# Fitting an antibody to a charged and hydrophobic surface on a STAS domain

A surface that mixes exposed hydrocarbon with long, positively charged side chains poses a chemical problem. Its nonpolar groups favor burial, while its charges give up water only at a cost. The target here, a bacterial STAS domain-containing protein, presents such a site to an antibody Fv.

Target sequence: MQIVKIKQDMDAAAMASMKSEFEVLAASPKGIRLDLEKVEFIDSSGVGGIVFLFKRLRERSLDLSLINVDGQPLRLMQELRLGFLIKDIGGDLA

Starting antibody: VH: QVQLQQSGAELMKPGASVKISCKATGYTDTPSGFAWVKQRPGHGLEWIGEIFPELGKINYNEKFKGKATFTADTSSNTAYMQLSSLTSEDSAVYYCARFDIDLQAMDYWGQGTTLTVSS VL: DIQMTQTTSSLSASLGDRVTISCRASQDIFDFLNWYQQKPDGTVKLLIYYADELQSGVPSRFSGSGSGTDYSLTISNLEQEDIATYFCQQILMLPLTFGGGTKLEIK

A model of the two together, with the target as the first chain:
Amino acid sequence: MQIVKIKQDMDAAAMASMKSEFEVLAASPKGIRLDLEKVEFIDSSGVGGIVFLFKRLRERSLDLSLINVDGQPLRLMQELRLGFLIKDIGGDLA
Amino acid sequence: QVQLQQSGAELMKPGASVKISCKATGYTDTPSGFAWVKQRPGHGLEWIGEIFPELGKINYNEKFKGKATFTADTSSNTAYMQLSSLTSEDSAVYYCARFDIDLQAMDYWGQGTTLTVSS
Amino acid sequence: DIQMTQTTSSLSASLGDRVTISCRASQDIFDFLNWYQQKPDGTVKLLIYYADELQSGVPSRFSGSGSGTDYSLTISNLEQEDIATYFCQQILMLPLTFGGGTKLEIK
């Protein structure tokens, strides 16, 4: 398990700047856990990045999970039924 | 082998209420809930909503709020859907299905319960 | 609400054919799409989840593909038992919604 802290919001500009990093994470030999403590906003580009990583790891039988999800990111994950990716929060898995 | 067994066909009058049961057996230990689906001839499939008993969570399709009510009995692994104030528009086949949280899919379906509402 | 469109409501094909059934979402659903088979007797089975993952026990002649808003179910080497109606479903947003279905017949 590799824990990766995202240091900025996840909008189109940020995801463009993190493209190389996400490609490296997709090739990781370990499951990935993204720490979203410092992420206060996610848009459709951020969702796309999360799903990209999820599918690439899943092709290699590895897991993606999210921790420290709060605020707008948490509300978005619940609205989009992405809560199954969130670890350490029991009641919001569905 | 997971199996979902639904209660039998119902013939009801307008204005009545009906309760359809869905019992799951042959279970695995994966986190899951129950989903409910309506199918009228020529109208495809409509998702009514879902209940996750162990999470204490219920989601309704807004179209069916006030029409459908979900409950569950975790000791018997049985889900229930009550339809109220029946009209001819409620005549349909109703399915329950297990919703597997890890797959994000309705992976096992009941056999369907036919409801006929006639005056 | 996300609308799911299967523009082909009925499709005829011969045994052994390769058949492709299309499904289009009204917005990007990020591969959160399932395929279901409903047999004439009403029996429903999950075929594909996450757009392209095959459910356990489903024959390998079934496959899913697509991304974004455009998805497809492919049946290679069509068999008699594949007579059914096929539905796509998005699971990204509530309410969960199905496509209108594609009825497959053998000619």
């Amino acid at each position: 398990m590799q824990i990766v802290k995202i240091k900025q919001d996840m909008d189109a500009a940020a995801m463009a700047s993190m493209k190389s990093e996400f490609e490296v994470l997709a090739a990781s030999p370990k499951g990935i856990r993204l720490d979203l403590e410092k992420v206060e906003f996610i848009d459709s580009s951020g969702v796309g990045g999360i799903v990209f990583l999820f599918k690439r790891l899943r092709e290699r039988s590895l897991d993606l999970s999210l921790i420290n999800v709060d605020g707008q990111p948490l509300r978005l994950m619940q609205e989009l039924r992405l809560g199954f990716l969130i670890k350490d929060i029991g009641g919001d898995l569905a | 082998q997971v199996q979902l067994q639904q209660s039998g066909a119902e013939l009801m009058k307008p204005g009545a209420s009906v309760k359809i049961s869905c019992k799951a057996t042959g279970y695995t230990d994966t986190p899951s809930g129950f989903a409910w689906v309506k199918q009228r001839p020529g109208h495809g499939l409509e998702w009514i909503g879902e209940i996750f008993p162990e999470l204490g969570k219920i989601n309704y399709n807004e179209k069916f709020k006030g029409k459908a009510t979900f409950t569950a009995d975790t000791s018997s692994n049985t889900a229930y859907m009550q339809l109220s104030s029946l009209t001819s528009e409620d005549s349909a086949v109703y399915y329950c299905a297990r919703f597997d949280i890890d797959l994000q899919a309705m992976d096992y379906w009941g056999q369907g319960t036919t409801l006929t509402v006639s005056s | 609400d996300i609308q799911m469109t299967q523009t082909t409501s009925s499709l005829s094909a011969s045994l052994g054919d390769r058949v492709t059934i299309s499904c289009r979402a009204s917005q990007d659903i990020f591969d959160f799409l399932n395929w279901y088979q409903q047999k004439p007797d009403g029996t429903v089975k999950l075929l594909i989840y996450y757009a392209d993952e095959l459910q356990s026990g489903v024959p390998s002649r079934f496959s899913g593909s697509g991304s974004g808003t455009d998805y497809s179910l492919t049946i290679s080497n069509l068999e008699q038992e594949d007579i059914a109606t096929y539905f796509c479903q998005q699971i990204l947003m509530l309410p969960l919604t199905f496509g209108g279905g594609t009825k497959l017949e053998i000619k």

All structures and binding outcomes below are computed predictions rather than measurements. Numbering is sequential along each chain. Antibody residues are marked heavy or light, and unmarked residues belong to the target.

At the start, light CDR-L1 covers Val47, Gly48 and Val51, CDR-L2 faces Phe54, Lys55 and Arg58, and CDR-L3 meets Leu80 and Arg81. Each round mutates the best design so far, called the reference.

## Round 1: light F32L + light L94Y

This pair ranks better and becomes the reference. In CDR-L3, light Tyr94 adds a hydrogen bond to its packing against Arg81. Heavy Gln104 also bonds to that arginine, while heavy Glu50 loses its salt bridge there. In CDR-L1, light Leu32 gives up the phenylalanine's contacts with Val51 and Phe84 and only grazes Leu82, so the tyrosine seems the likelier source of the gain.

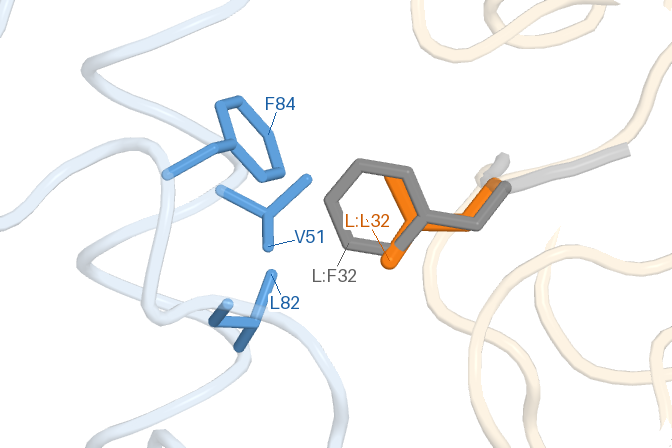
Light F32L near Val51, Leu82 and Phe84, with the old side chain gray, the new one orange and target residues blue. Only one of the repeated predictions is pictured each time, with dashes for its possible hydrogen bonds; the text counts only contacts that most of the models share.

## Round 2: light I91D + light L92M + light Y94D

Computed binding is essentially unchanged, and the reference stays. Both new aspartates form salt bridges with Arg81, as does heavy Glu50, while light Met92 preserves the contacts with Leu80 and Arg81. The ion pairs may merely offset the lost tyrosine packing and hydrogen bonds.

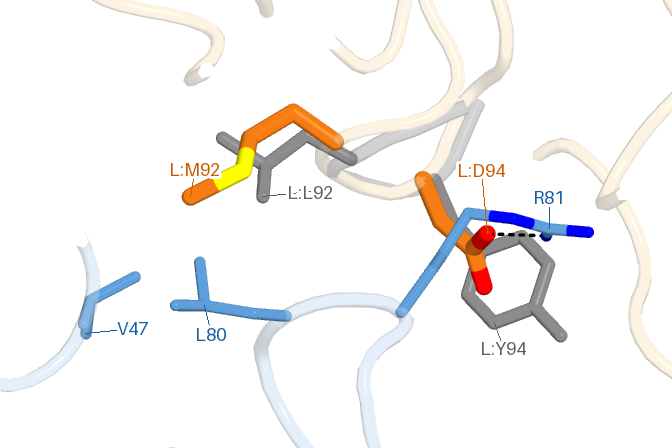
Light L92M + light Y94D beside Val47, Leu80 and Arg81.

## Round 3: heavy F99Y + light D31K + light L96N

The variant is expected to be a much weaker binder, and has no reliable pose. Light Asp31 pairs with Lys55 in the reference, so lysine there could be repelled. Light Leu96, which rests against Arg81, and heavy Phe99 of CDR-H3, which skims it, also become more polar. Their effects cannot be separated.

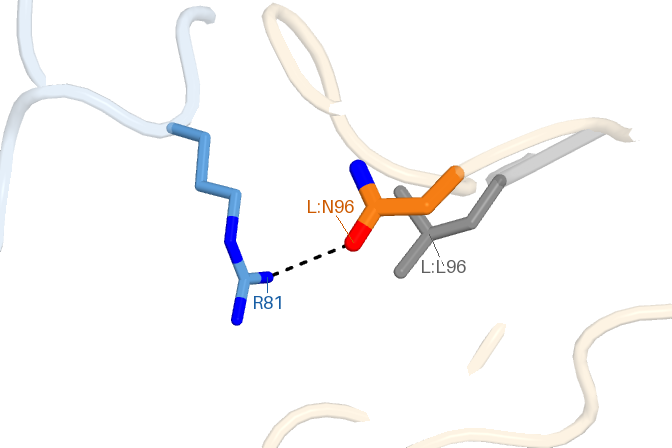
Light L96N beside Arg81.

## Round 4: light F30W + light L32V

Computed binding goes down sharply, leaving the pose uncertain. Light Phe30 lies over Ser44, Val47, Gly48 and Val51, where glycine lets a ring approach the helix closely. Tryptophan may be too bulky there, and light Val32 too short to reach Leu82.

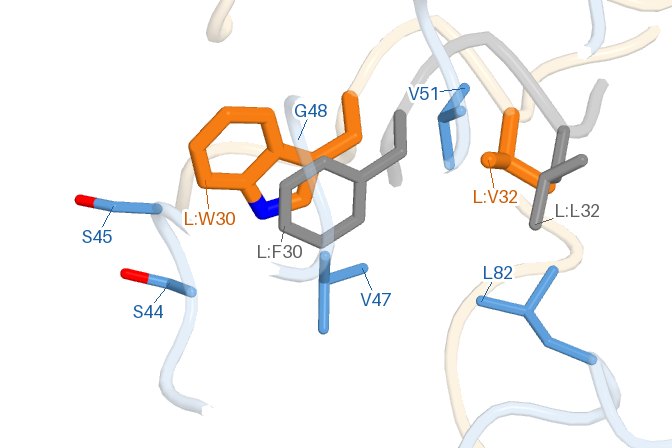
Light F30W + light L32V near Ser44, Val47, Gly48, Val51 and Leu82.

## Round 5: light F30Y + light I91Y

Another large predicted loss follows, without a dependable structure. Light Tyr30 may bury an unpaired hydroxyl against the helix. Alternatively, light Tyr91 may crowd the spot where isoleucine makes a backbone hydrogen bond to Arg81.

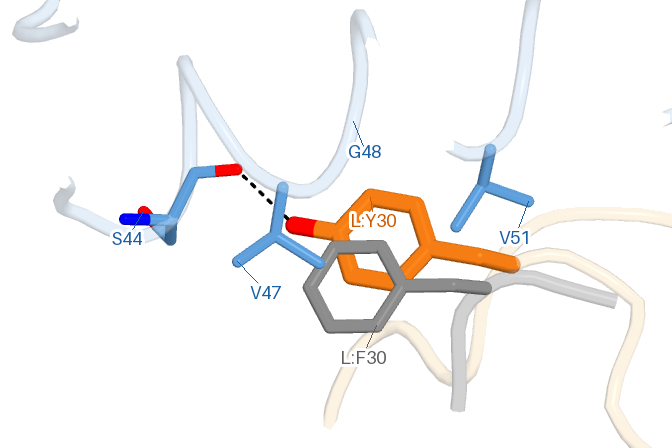
Light F30Y near Ser44, Val47, Gly48 and Val51.

## Round 6: light D31N + light Y50F + light Y94L

This combination ranks far worse. Light Asn31 loses the salt bridge and most of the contact with Lys55, while light Phe50 keeps the tyrosine's contacts in CDR-L2. Arg81 regains heavy Glu50 but loses its hydrogen bonds to light positions 91 and 94. Weaker holds on both basic residues plausibly add up.

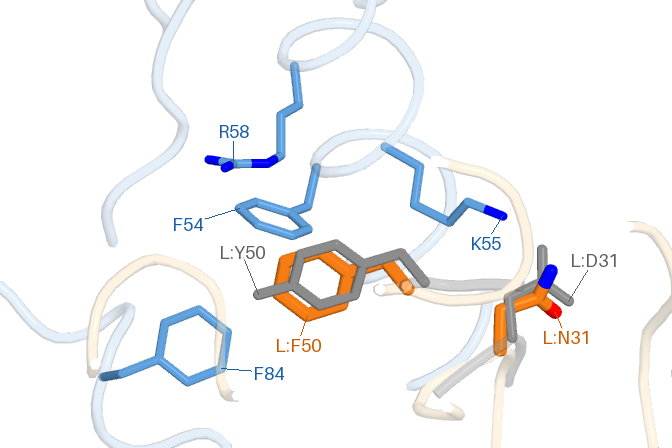
Light Y50F + light D31N near Phe54, Lys55, Arg58 and Phe84.

## Round 7: light I91V + light Y94L

The result is a predicted loss. Light Leu94 still lies against Arg81 but cannot replace the tyrosine's hydrogen bond, and light Val91 loses the backbone bond. New Arg81 contacts from heavy Glu50 and heavy Phe99 apparently fail to compensate.

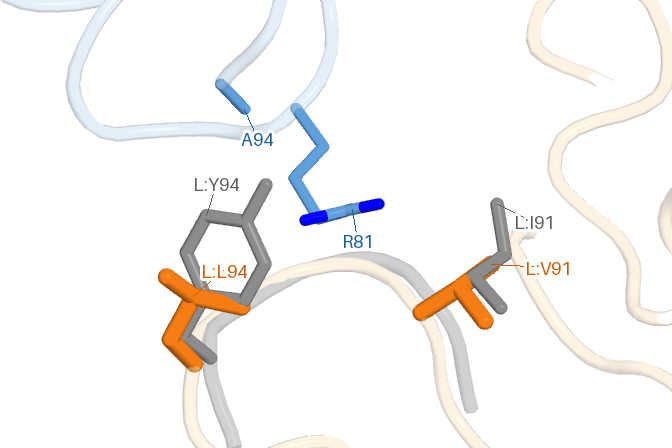
Light Y94L + light I91V near Arg81 and Ala94.

## Round 8: light Y49N + light E53L

The ranking holds level, so neither mutation is kept. Light Asn49, in the framework, drops a marginal contact with Arg58. In CDR-L2, light Leu53 trades a salt bridge with Arg58 for packing against Arg58 and Glu59. Covering the hydrocarbon stems of charged residues may be worth about as much as pairing their tips.

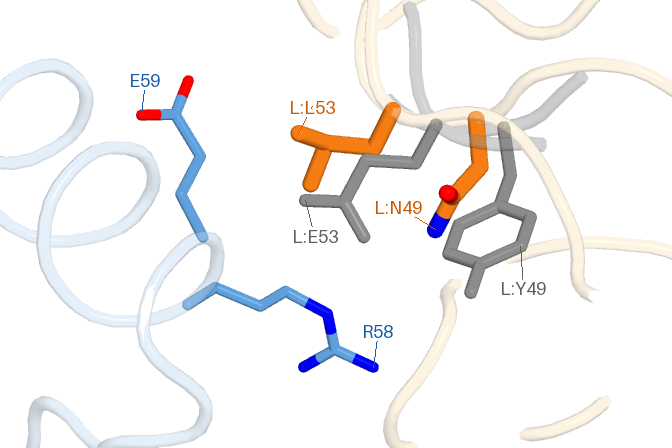
Light E53L + light Y49N beside Arg58 and Glu59.

## Round 9: light I91T + light Y94L

Computed binding goes down. Arg81 loses hydrogen bonds to heavy Gln104 and light positions 91 and 94, though heavy Glu50 pairs with it again. Every return to light Leu94 has fared worse, which suggests that the tyrosine matters.

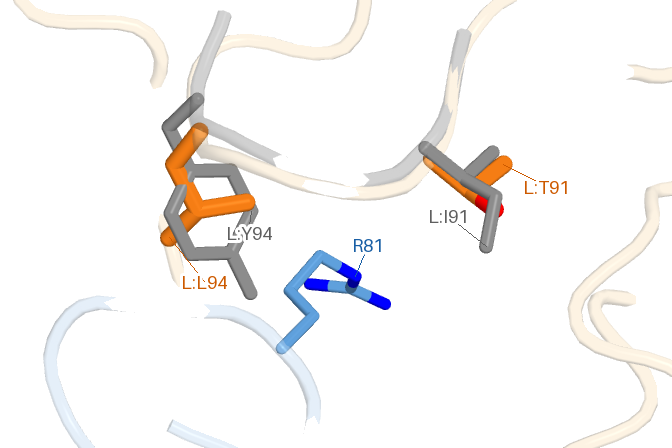
Light Y94L + light I91T beside Arg81.

## Round 10: light D31L + light I91V

This design is expected to be a stronger binder and becomes the reference. Light Leu31 gives up a salt bridge but packs against both Val51 and Lys55, while light Glu53 picks up the lysine's charge. Lys55 thus seems to get both nonpolar cover and an acidic partner. With light Tyr94 present, light Val91 keeps the backbone bond to Arg81.

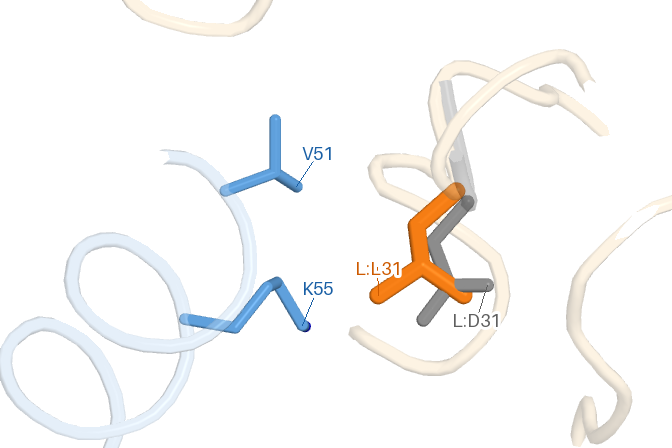
Light D31L beside Val51 and Lys55.

## Round 11: light L32Y + light L92I

The predicted loss is large. Light Tyr32 reaches Val51, Leu82 and Phe84, and light Ile92 adds Leu82 packing and a backbone bond to Arg81. However, heavy Gln104 leaves Phe84, and light Tyr50 loses Lys55. A buried hydroxyl or the branched isoleucine may disturb the fit, but the contacts do not explain so large a drop.

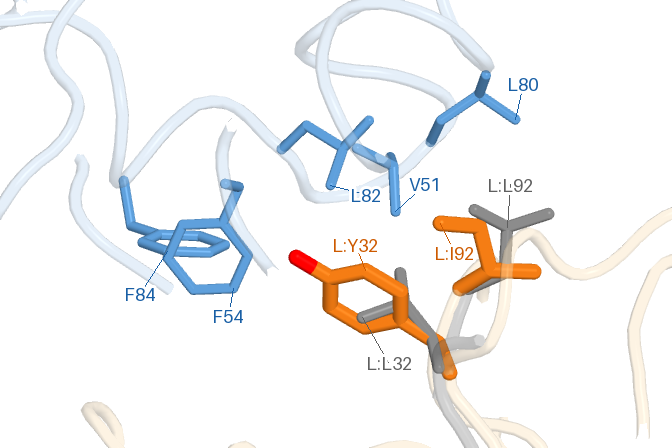
Light L92I + light L32Y near Val51, Phe54, Leu80, Leu82 and Phe84.

## Round 12: light D52S + light E53K

This pair ranks far worse and yields no trustworthy pose. In the reference, light Asp52 pairs with Lys55, and light Glu53 with both Lys55 and Arg58. Removing both acids and adding a positive charge probably outweighs any relief of repulsion between light Asp52 and Glu59.

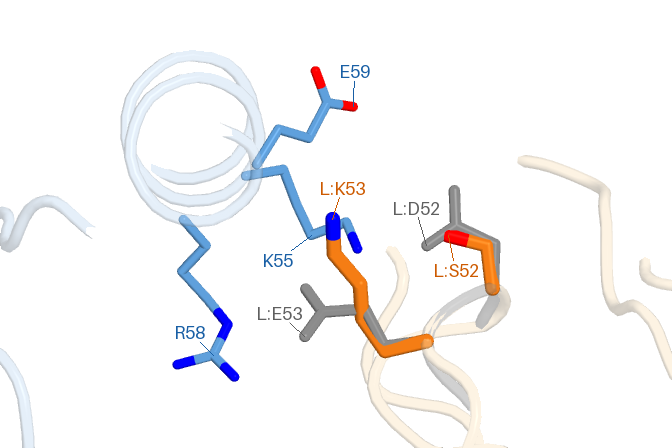
Light E53K + light D52S, overlaid on the earlier design's pose, near Lys55, Arg58 and Glu59.

## Round 13: light Y50W + light M93F

A weaker binder is expected. Light Trp50 reaches Val51 but stops packing on Lys55, and light Leu31 loses Val51, suggesting that the larger ring displaces its neighbor. In CDR-L3, light Phe93 meets Leu80 just as methionine does.

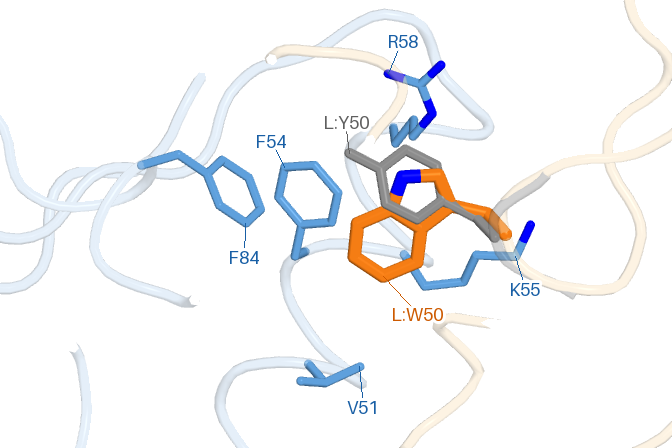
Light Y50W near Val51, Phe54, Lys55, Arg58 and Phe84.

## Round 14: light Y50R + light L92K

Computed binding falls steeply, and no pose is convincing. Light Arg50 would bring positive charge up to Lys55 and Arg58, while light Lys92 would replace a nonpolar partner of Leu80 next to Arg81. Repulsion is plausible at either position.

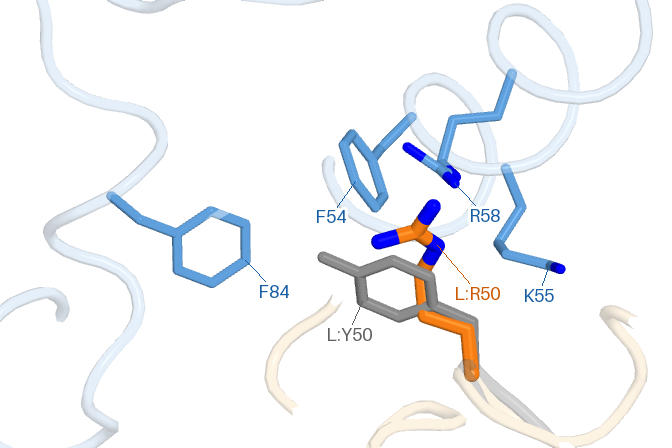
Light Y50R, overlaid on the earlier design's pose, near Phe54, Lys55, Arg58 and Phe84.

## Round 15: heavy Q104S + light Y50F

The variant ranks far worse. In CDR-H3, heavy Ser104 loses both the glutamine's hydrogen bond to Arg81 and its packing on Phe84. Light Phe50 retains the tyrosine's contacts, which points toward the shortened heavy side chain, although neither mutation is tested alone.

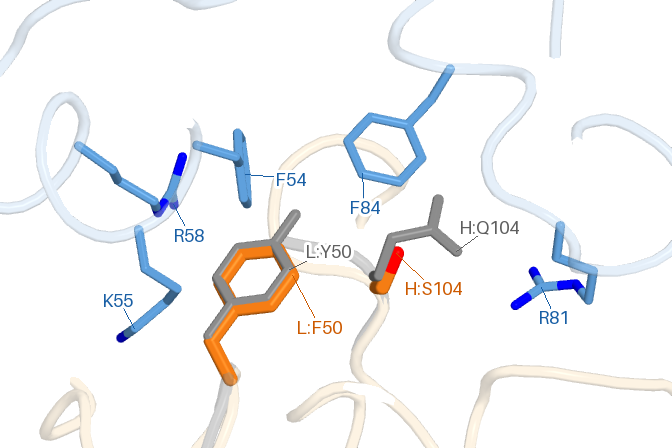
Light Y50F + heavy Q104S near Phe54, Lys55, Arg58, Arg81 and Phe84.

## Round 16: heavy I101M + light Y50K + light Y94F

These mutations bring a large predicted loss and an unresolved pose. Light Lys50 would face Lys55 and Arg58, and light Phe94 lacks the hydroxyl for bonding to Arg81. Heavy Ile101 of CDR-H3 only brushes Phe84, so its replacement is harder to judge.

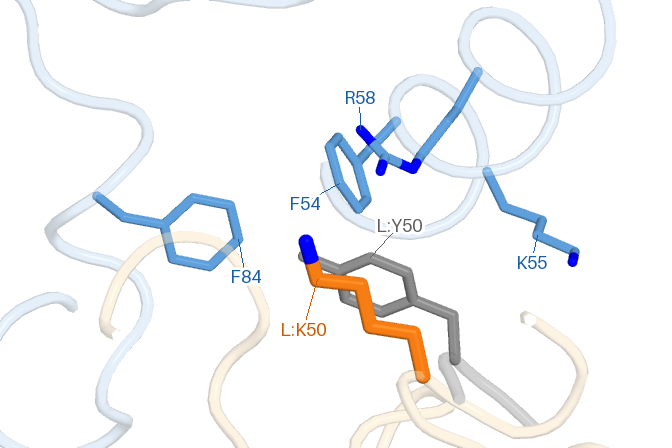
Light Y50K near Phe54, Lys55, Arg58 and Phe84.

## Round 17: light Y50V + light M93R + light L96D

Computed binding goes down. Light Val50 touches only Lys55, apparently too short to reach Phe54 and Arg58. Light Arg93 still lies against Leu80. Light Asp96 and heavy Glu50 form salt bridges with Arg81, but heavy Gln104 loses its hydrogen bond there. Again, extra ion pairs at this arginine come with no net gain.

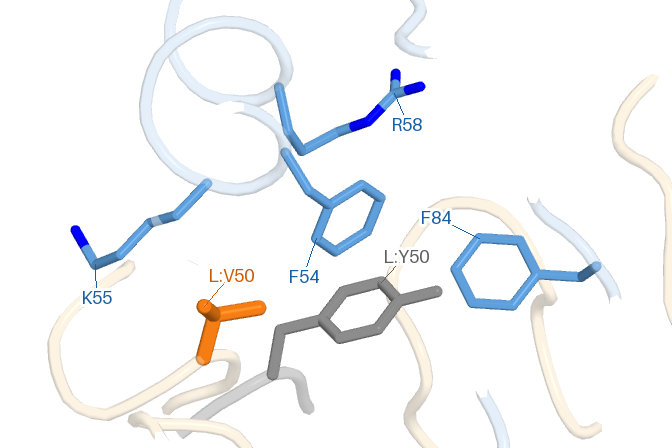
Light Y50V near Phe54, Lys55, Arg58 and Phe84.

## Round 18: heavy P31I + light L32F + light Y50I

This trio gives a predicted gain and becomes the reference. The restored light Phe32 contacts Val51, Phe54, Leu82 and Phe84. Light Ile50 keeps the tyrosine's packing and its backbone bond to Lys55, perhaps leaving more room for that ring. Heavy Ile101 settles against Phe84, and light Met93 reaches Glu79. Heavy position 31, in CDR-H1, has no persistent target contact before or after, so its contribution is unclear.

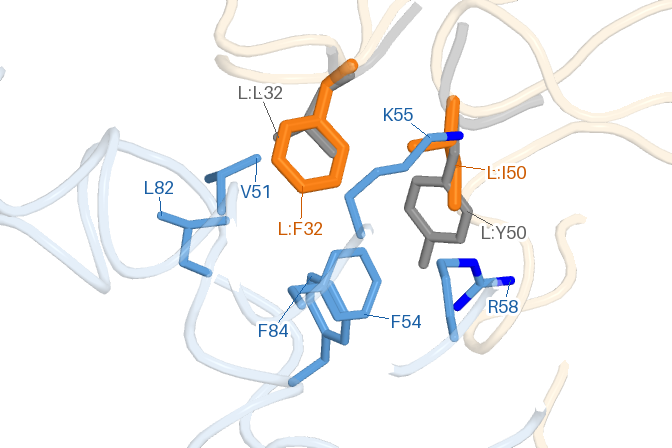
Light Y50I + light L32F near Val51, Phe54, Lys55, Arg58, Leu82 and Phe84.

## The resulting antibody

The round 18 design is the best overall and ranks far better than the start, with a confidently modelled interface. Its net mutations are heavy P31I + light D31L + light Y50I + light I91V + light L94Y.

Final sequence: VH: QVQLQQSGAELMKPGASVKISCKATGYTDTISGFAWVKQRPGHGLEWIGEIFPELGKINYNEKFKGKATFTADTSSNTAYMQLSSLTSEDSAVYYCARFDIDLQAMDYWGQGTTLTVSS VL: DIQMTQTTSSLSASLGDRVTISCRASQDIFLFLNWYQQKPDGTVKLLIYIADELQSGVPSRFSGSGSGTDYSLTISNLEQEDIATYFCQQVLMYPLTFGGGTKLEIK

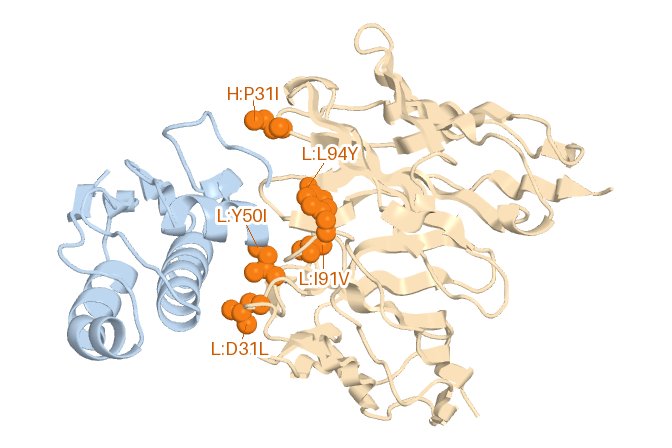
The final complex, with the target pale blue, the antibody pale orange and side chains that differ from the start as orange spheres.

## What the target wants from a binder

The predictions favor close nonpolar cover of the surface from Val47 to Phe54 and around Leu80, Leu82 and Phe84. Light Phe30, Leu31, Phe32, Ile50 and Leu92 supply it. Size appears to matter: variants with tryptophan at light 30 or 50, or valine at light 32 or 50, all rank worse.

At Lys55 and Arg58, the predictions favor packing along the stems, with acids at light 52 and 53 pairing the charges. At Arg81, they favor hydrogen bonds from light Tyr94, heavy Gln104 and the backbone of light 91, while added aspartates show no advantage.

The changes to avoid are positive charge near these basic residues, tyrosine at light 30 or 32, and shortening heavy Gln104. Because every mutation is tested alongside others, these preferences remain inferences.